# A helical minibinder against a bacterial acyl carrier protein

The target was a bacterial acyl carrier protein, a member of the family that ferries growing acyl chains between biosynthetic enzymes.

Target sequence: MGEAGREVGGGGLLHEHGGPSGSVGMGGREMRTAEELKELVRQAVGETLRKKDAVLDQQRLGADLGAESIDRIDLTFRLEEAVGKALEDKILFTEPDPTVAELAERLGRMLEKKE

Its site was a mostly helical surface where Ile70, Ile73 and Phe77 lay among the acidic Glu68, Asp71, Asp74, Glu80, Glu81 and Asp89 and the basic Arg50 and Arg78. An 88-residue minibinder faced it with its first and third helices.

Starting design: NRERDDEILEIIKGLFEKVRKLIKKLNKKDDDTFEEIILTAESILEELEKLIAGVDPEERERFLRFFNRLKARFEKVLKRIRRRRRRQ

Backbone model:
């Protein structure tokens, strides 16, 4: 009944135990380089908005890429899945309409803040 | 037809945002209200699925992908809550 077409959940959130130290960046990993964040956002934006060509860092999500409010919400959840943390769409999409690079910077700041 | 489609899309957007907020509330450890929040989120997800079925095929796939991500996120939160309850 409610199980037809149900996707199996990937276990991205189960590894928040805090503080595994060492050379491994898996499981409690909360850090990405700025370039990794830009690449993640470019890919997520391209998939969300169905772009065939590479998304550029200077493109604005609304004005240049055509993102609508549902796309911003979808993108926020897509990014949450990728980074394993809850995100706030209000912070990611603070006016004015952000560029891809600005969105990646905001994402990085949210991942560094503990509040 | 087009006016109706625009109204349905606006309702769908609102329901997506509402479910997202409910999922965030489940992360705040408010045990007494979790059951009500869970039931509300489940009801909205069922309504979303029905409304999305009525959207144009090209847009429907975008909404279904988001719906499936939202549902998967919700299920992960439910698993975390169930594990916490077992510890008690």
């Amino acid at each position: 009944m409610g199980e037809a077409g149900r996707e199996v959940g990937g276990g991205g959130l189960l590894h928040e135990h805090g503080g595994p130290s060492g050379s491994v960046g898996m499981g409690g990993r909360e850090m990405r380089t700025a370039e990794e964040l830009k690449e993640l956002v470019r890919q997520a934006v391209g998939e969300t908005l169905r772009k065939k060509d590479a998304v550029l860092d200077q493109q604005r999500l609304g004005a240049d890429l055509g993102a609508e409010s549902i796309d911003r919400i979808d993108l926020t959840f897509r990014l949450e899945e990728a980074v394993g943390k809850a995100l706030e769409d209000k912070i990611l999409f603070t006016e004015p309409d952000p560029t891809v690079a600005e969105l990646a910077e905001r994402l990085g700041r949210m991942l560094e803040k503990k509040e | 037809n087009r006016e109706r489609d625009d109204e349905i899309l606006e309702i769908i957007k609102g329901l997506f945002e509402k479910v997202r907020k409910l999922i965030k509330k489940l992360n705040k450890k408010d045990d007494d209200t979790f059951e009500e929040i869970i039931l509300t989120a489940e009801s909205i997800l069922e309504e979303l699925e029905k409304l999305i079925a009525g959207v144009d095929p090209e847009e429907r796939e975008r909404f279904l992908r988001f719906f499936n991500r939202l549902k998967a996120r919700f299920e992960k939160v439910l698993k975390r809550i169930r594990r916490r309850r077992r510890r008690q």

All structures and binding outcomes here were computed, and none was measured. Each mutant was made from the best design so far and compared with it. Every swap was in the binder.

## The helices facing the target's Ile70 and Phe77

The first mutant changed phenylalanine 66 to tyrosine and arginine 69 to tyrosine. In helix 3, Phe66 had rested against the target's Ile70, Ile73, Asp74 and Phe77, while Arg69 formed a salt bridge with Asp74 and lay against Arg78. With these swaps, the binder was expected to bind less tightly. No reliable bound arrangement emerged, so neither swap could be singled out, and both were dropped.

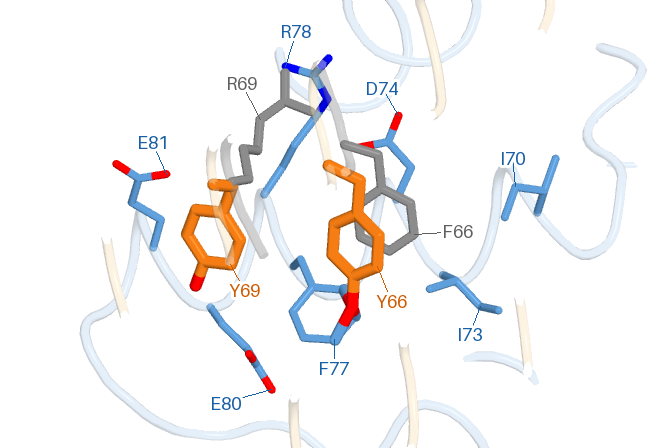
Phenylalanine 66 and arginine 69 to tyrosine near the target's Ile70, Asp74, Phe77 and Arg78, with old side chains gray, new ones orange and target residues blue. Each close-up shows one of several predicted models, with close polar atoms joined by dashes; a bond that most other predictions lack is treated as absent in the text.

The next mutant combined arginine 20 to tyrosine with phenylalanine 63 to tyrosine. From helix 1, Arg20 had touched the target's Thr76 and Phe77, paired with Glu80 and Asp89, and hydrogen-bonded to the Leu87 backbone. Phe63, in helix 3, had touched Ile70. Were the binder to take on both tyrosines, the predicted result would be an improvement in binding, and this became the best design so far.

The binder shifted, setting Tyr20 against the target's Ile73, Thr76, Phe77 and Asp89, while Tyr63 stayed on Ile70. The binder's Lys24 took over the links to Glu80 and Leu87, its Arg62 gained a salt bridge to Glu68, and its Phe66 left Phe77. A ring at position 20 may have suited the nonpolar patch while lysine served the charged rim, though neither swap was tested alone.

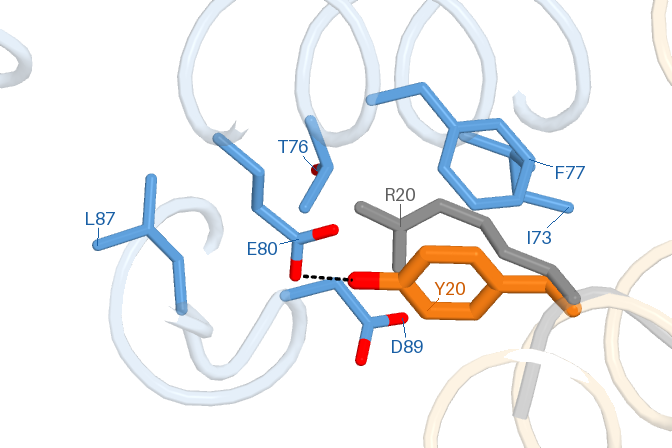
Arginine 20 to tyrosine near the target's Ile73, Thr76, Phe77 and Asp89, with the old binder laid onto the new pose.

Arginine 80 to leucine altered a helix 3 residue that had no consistent contact with the target. What this swap did to predicted binding was weaken it, and it was discarded. The mutant could not be placed on the target with confidence, which the contacts did not explain.

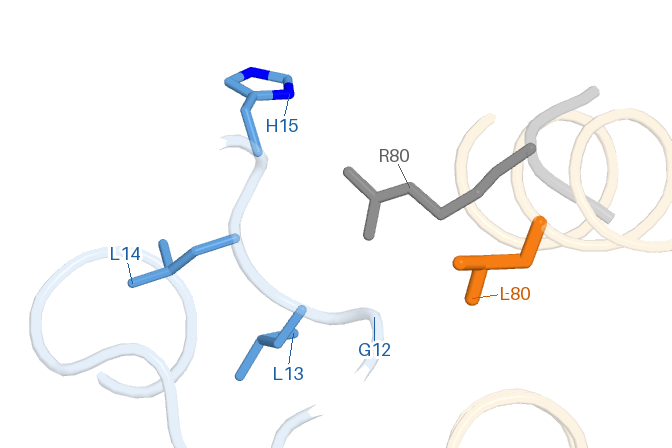
Arginine 80 to leucine near the target's Gly12, Leu13, Leu14 and His15, with the mutant laid onto the earlier design's pose.

Phenylalanine 16 to tyrosine was paired with phenylalanine 66 to tryptophan. Phe16, in helix 1, had touched the target's Ile70, and Phe66 had touched Ile70, Asp71 and Asp74. Introducing the pair left the computed affinity about unchanged, and it was not kept. Tyr16 added contact with the target's Ile73, but Trp66 touched only Ile70 and the binder's Tyr63 lost that residue. Gains and losses may have cancelled.

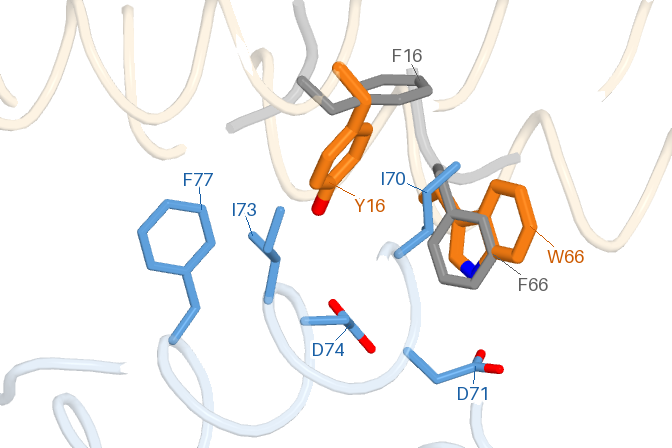
Phenylalanine 66 to tryptophan and phenylalanine 16 to tyrosine near the target's Ile70, Asp71, Ile73 and Asp74.

Another mutant carried asparagine 27 to phenylalanine and tyrosine 63 to alanine. Asn27, in helix 1, had made no lasting target contact, whereas Tyr63 had leaned on the target's Ile70. Predicted binding with these swaps worsened, and they were dropped. Neither new residue held a contact, and the binder's Tyr20 came away from the target's Asp89. Uncovering Ile70 was a plausible cost, although the alanine was not tested separately.

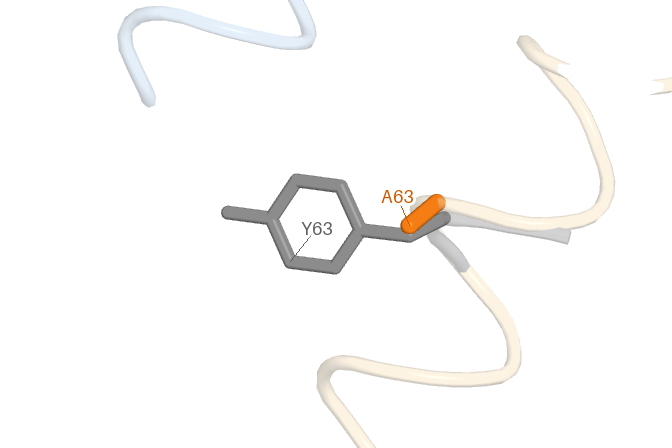
Tyrosine 63 to alanine, with the old binder laid onto the new pose and no target residue close enough to draw.

Glutamate 17 to aspartate shortened a helix 1 side chain that had sat near the like-charged Asp89 of the target. Introduced into the binder, it gave a modelled affinity that was essentially conserved, and it was not retained. Asp17 only grazed the target's Ile73, suggesting that either acid contributed little here.

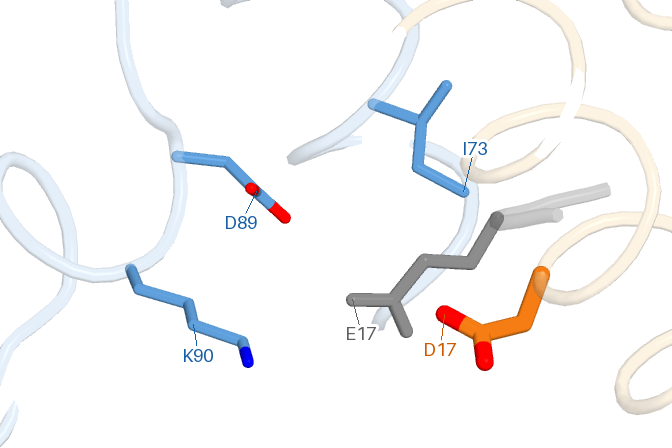
Glutamate 17 to aspartate near the target's Ile73, Asp89 and Lys90.

Isoleucine 12 to valine came with phenylalanine 66 to valine. Ile12, in helix 1, had no regular target contact, while Phe66 lay against the target's Ile70, Asp71 and Asp74. With both valines, the binder was expected to bind more tightly, making this the best design so far. Val12 stayed out of the interface, and Val66 kept Ile70 and Asp74 but left Asp71. A compact nonpolar group may have fitted this spot better than a ring, though an indirect effect of Val12 remained possible.

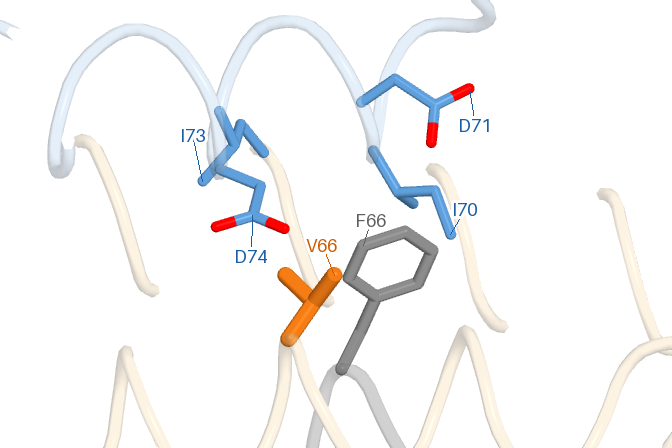
Phenylalanine 66 to valine near the target's Ile70, Asp71, Ile73 and Asp74.

Leucine 70 to aspartate replaced a helix 3 residue nestled against the target's Ile73 and Phe77. Were the binder to take on this swap, the predicted result would be a large loss of binding, so leucine stayed. Asp70 made no stable contact. The swap probably removed a well-fitted hydrophobic contact, and a carboxylate is costly to bury beside nonpolar groups.

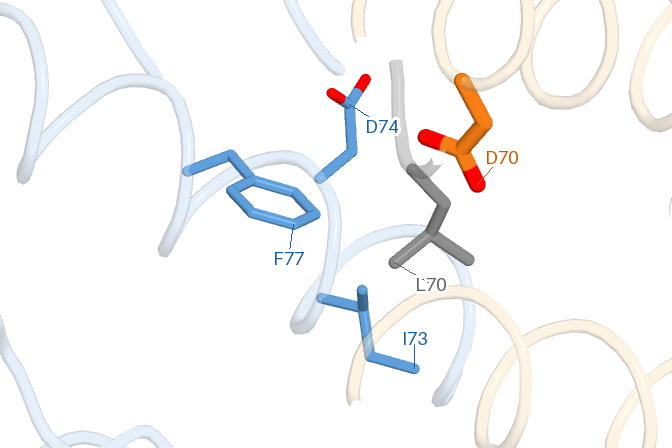
Leucine 70 to aspartate near the target's Ile73, Asp74 and Phe77.

## The charged rim of the site

Glutamate 17 to aspartate was tried again, now with lysine 24 to arginine. Glu17 had brushed the target's Ser69, Arg72 and Ile73. Lys24, also in helix 1, had paired with Glu80 and hydrogen-bonded to the Leu87 backbone. What the swaps did to predicted binding was leave it much as it was, and neither was kept. Asp17 skimmed the target's Ile73, while Arg24 preserved the lysine's links and added a salt bridge to Asp89. Either basic residue apparently served here.

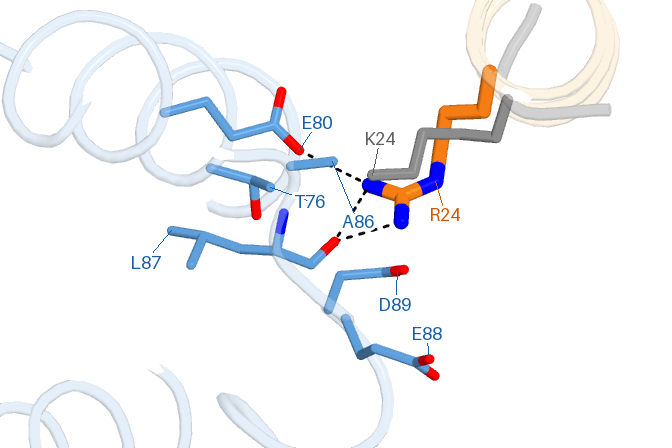
Lysine 24 to arginine near the target's Glu80, Leu87 and Asp89.

In helix 3, arginine 62 to tyrosine was combined with arginine 73 to asparagine. Arg62 had formed salt bridges with the target's Glu68 and Asp71 and touched Ile70, while Arg73 had paired with Glu80 and touched Phe77. Introducing these swaps left the predicted affinity roughly unchanged, and they were set aside.

Tyr62 kept the target's Ile70 and hydrogen-bonded to Asp71, and Asn73 kept Phe77. The binder's Lys13 also reached Ile70, and its Glu17 hydrogen-bonded to Ser69. These contacts may have offset the lost salt bridges.

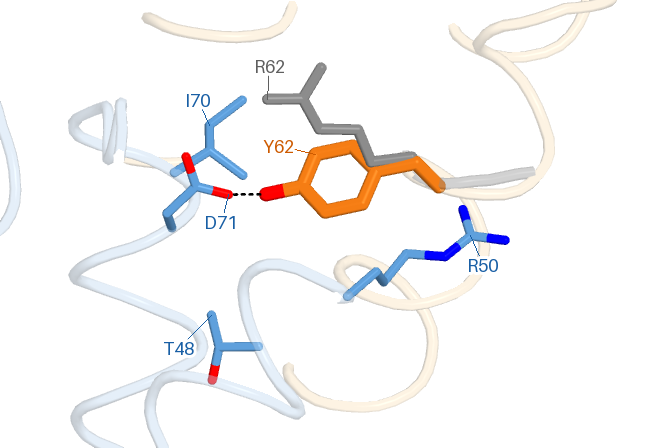
Arginine 62 to tyrosine near the target's Arg50, Ile70 and Asp71, with the old binder laid onto the new pose.

Arginine 62 to tyrosine was next paired with phenylalanine 16 to tyrosine. Both old residues had touched the target's Ile70, with Arg62 also bridging to Glu68 and Asp71. Computed binding with this pair worsened, and it was dropped. Both tyrosines met Ile70, and Tyr62 again traded the salt bridges for a hydrogen bond to Asp71. Each swap had appeared in a neutral mutant, and the contacts did not clearly explain why they fared worse together.

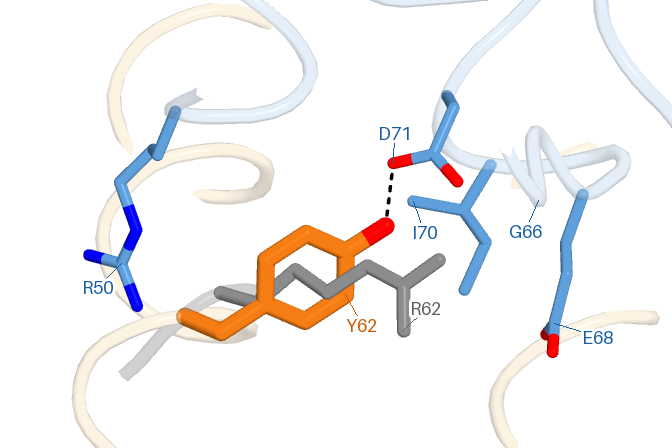
Arginine 62 to tyrosine near the target's Glu68, Ile70 and Asp71.

Arginine 62 to glutamate came with arginine 69 to glutamine. Arg62 had engaged the target's Glu68, Ile70 and Asp71, while Arg69 had paired with Asp74 and lain against Phe77 and Arg78. Introduced together, the swaps gave a predicted affinity that was compromised, and they were discarded. Glu62 found a salt bridge with the target's Arg50 but sat close to Asp71, and Gln69 kept only Phe77. Repulsion from Asp71 may have outweighed the new pairing, though the glutamine could have contributed.

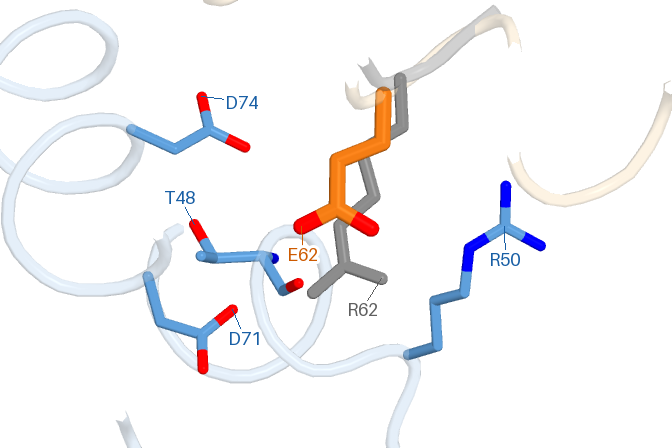
Arginine 62 to glutamate near the target's Arg50, Asp71 and Asp74, with the old binder laid onto the new pose.

Arginine 69 to valine, made alone, replaced the side chain that paired with the target's Asp74 and touched Phe77 and Arg78. With this swap, the binder was expected to bind about as tightly, and it was not carried forward. Val69 touched only Phe77. Losing the salt bridge may have been balanced by relief from the target's like-charged Arg78.

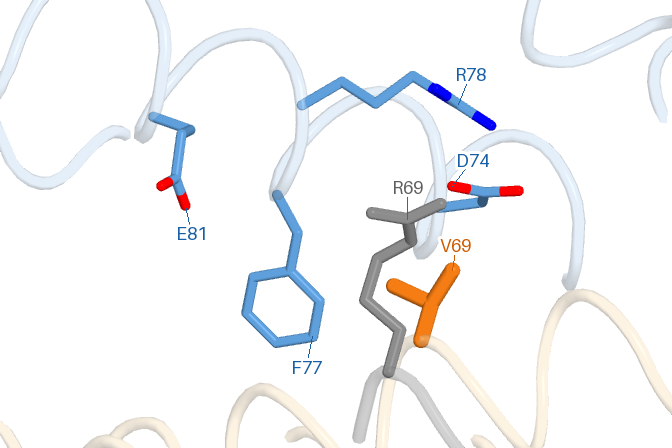
Arginine 69 to valine near the target's Asp74, Phe77 and Arg78.

In helix 1, lysine 13 to glutamate was joined by lysine 24 to arginine. Lys13 had paired with the target's Glu68, and Lys24 had held Glu80 and the Leu87 backbone. Were the binder to take on both, the expected result would be a loss of binding, so the lysines stayed. Arg24 kept those links, but Glu13 put a negative charge beside Glu68, and the binder's Tyr20 lost a hydrogen bond to the target's Asp89. Since Arg24 had been tolerated earlier, the charge reversal was the likelier cause.

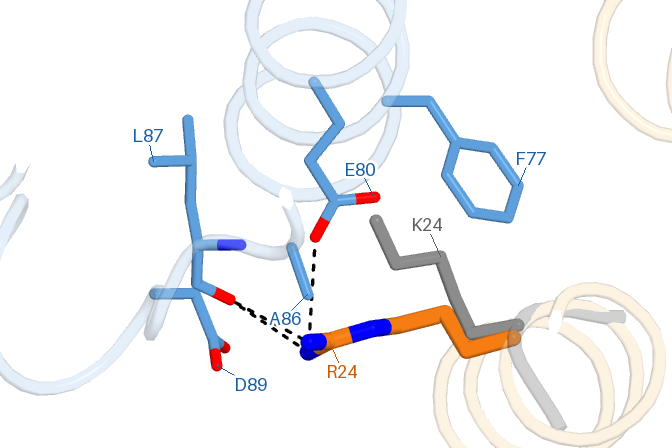
Lysine 24 to arginine near the target's Glu80, Leu87 and Asp89, with the old binder laid onto the new pose.

## Along the binder's third helix

Arginine 69 to serine was combined with leucine 70 to tyrosine. Arg69 had contacted the target's Asp74, Phe77 and Arg78, and Leu70 had sat on Ile73 and Phe77. What these swaps did to predicted binding was weaken it greatly, and both were dropped.

Ser69 held no contact, and Tyr70 retained only Phe77. The binder shifted, its Tyr20 moving from the target's Ile73 and Asp89 to Glu80, and its Lys13 losing Glu68. Because Arg69 had been replaceable by valine, a poor fit of the bulkier Tyr70 seemed the likelier cause, though serine may have added to it.

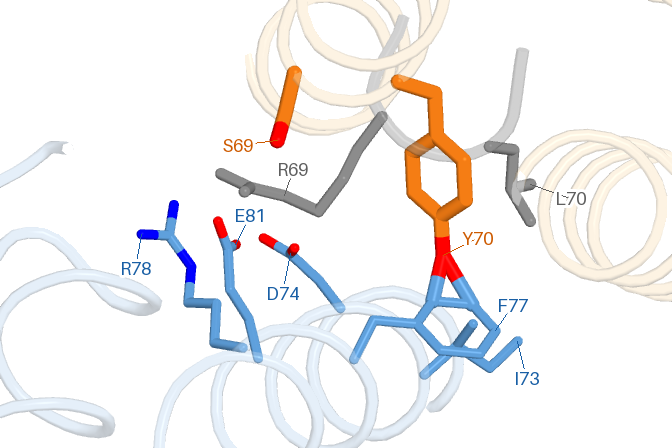
Arginine 69 to serine and leucine 70 to tyrosine near the target's Ile73, Asp74, Phe77 and Arg78.

Another mutant changed arginine 62 to lysine and arginine 73 to lysine. Arg62 had paired with the target's Glu68 and Asp71 and touched Ile70, while Arg73 had engaged Glu80 and Phe77. Introducing the lysines left the modelled affinity about unchanged, and they were not kept. The salt bridges survived and Lys73 still touched Phe77, though Lys62 left Ile70. A positive charge on a long side chain appeared sufficient at both positions.

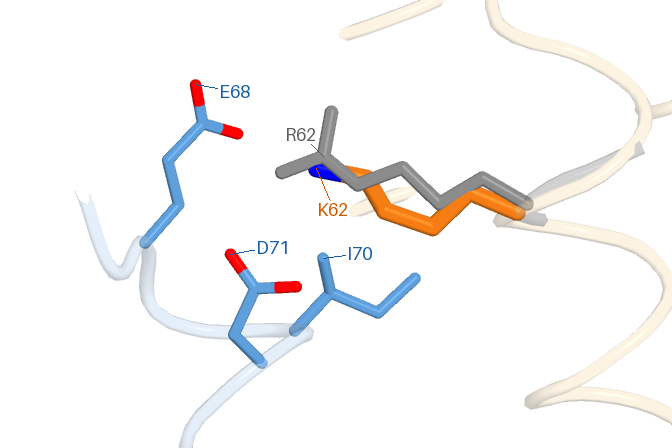
Arginine 62 to lysine near the target's Glu68, Ile70 and Asp71, with the old binder laid onto the new pose.

Glutamate 59 to arginine reversed the charge of a residue with no persistent target contact. Predicted binding with this swap improved, and the mutant became the best design so far. Arg59 made no lasting contact either. Elsewhere, the binder's Tyr63 gained a hydrogen bond to the target's Glu68, its Lys24 reached Phe77, and its Lys13 lost Glu68. Longer-range attraction to the acidic site may have helped, but no direct contact of Arg59 explained the gain.

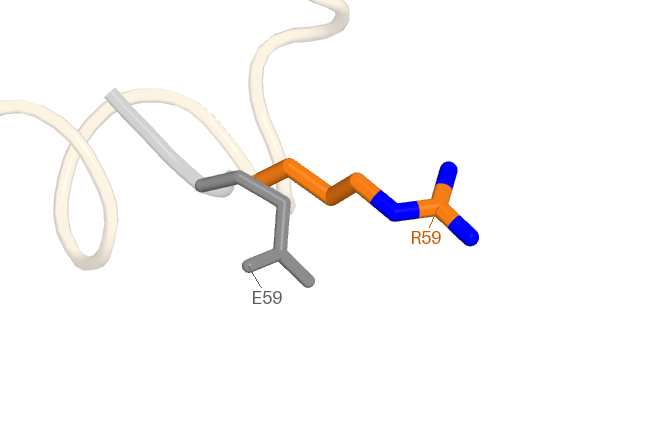
Glutamate 59 to arginine, with no target residue close enough to draw.

Arginine 62 to valine replaced a side chain that now hydrogen-bonded to the target's Gly66 backbone and formed salt bridges with Glu68 and Asp71. Introduced into the binder, it gave a predicted affinity that was severely compromised, so arginine stayed. Val62 scarcely reached Asp71. The binder's Tyr63 lost the target's Glu68, and its Lys24 left Phe77 and Glu80 for Asp89. Unlike lysine or tyrosine, valine had neither the reach nor a polar group to engage these acids, which probably explained the loss.

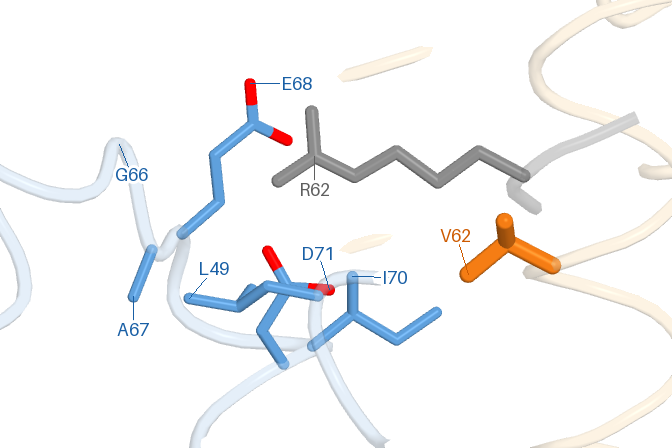
Arginine 62 to valine near the target's Gly66, Glu68 and Asp71.

## The interface as a whole

The best design overall carried isoleucine 12 to valine, arginine 20 to tyrosine, glutamate 59 to arginine, phenylalanine 63 to tyrosine and phenylalanine 66 to valine. It was predicted to bind far better than the starting design, with a confidently modelled interface.

Final design: NRERDDEILEIVKGLFEKVYKLIKKLNKKDDDTFEEIILTAESILEELEKLIAGVDPERRERYLRVFNRLKARFEKVLKRIRRRRRRQ

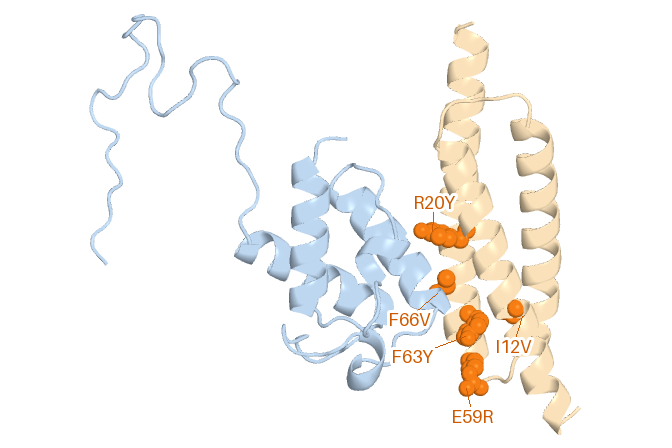
The whole final complex, with the target pale blue, the binder pale orange and side chains that differ from the start as orange spheres.

The predictions favored a fitted nonpolar cover for the target's Ile70, Ile73 and Phe77. The binder's Phe16, Tyr63 and Val66 met Ile70, its Tyr20 spanned Ile73 and Phe77, and its Ile23 and Leu70 lay on Phe77. Leucine was preferred at 70. Tyrosines at 20 and 63, which also hydrogen-bonded to the target's Asp89 and Glu68, and a compact valine at 66 were favored too, though each arrived with a second swap.

Around that core, the predictions favored long, basic side chains: at binder position 62 for the target's Glu68 and Asp71, and at 24 and 73 for Glu80. Arginine at 59 helped without a steady contact, while 17 and 69 allowed some variation. The clearest things to avoid were aspartate at 70, valine at 62 and, for unexplained reasons, leucine at 80. Paired swaps also argued against acids at 13 or 62, a bulky ring at 70 and alanine at 63.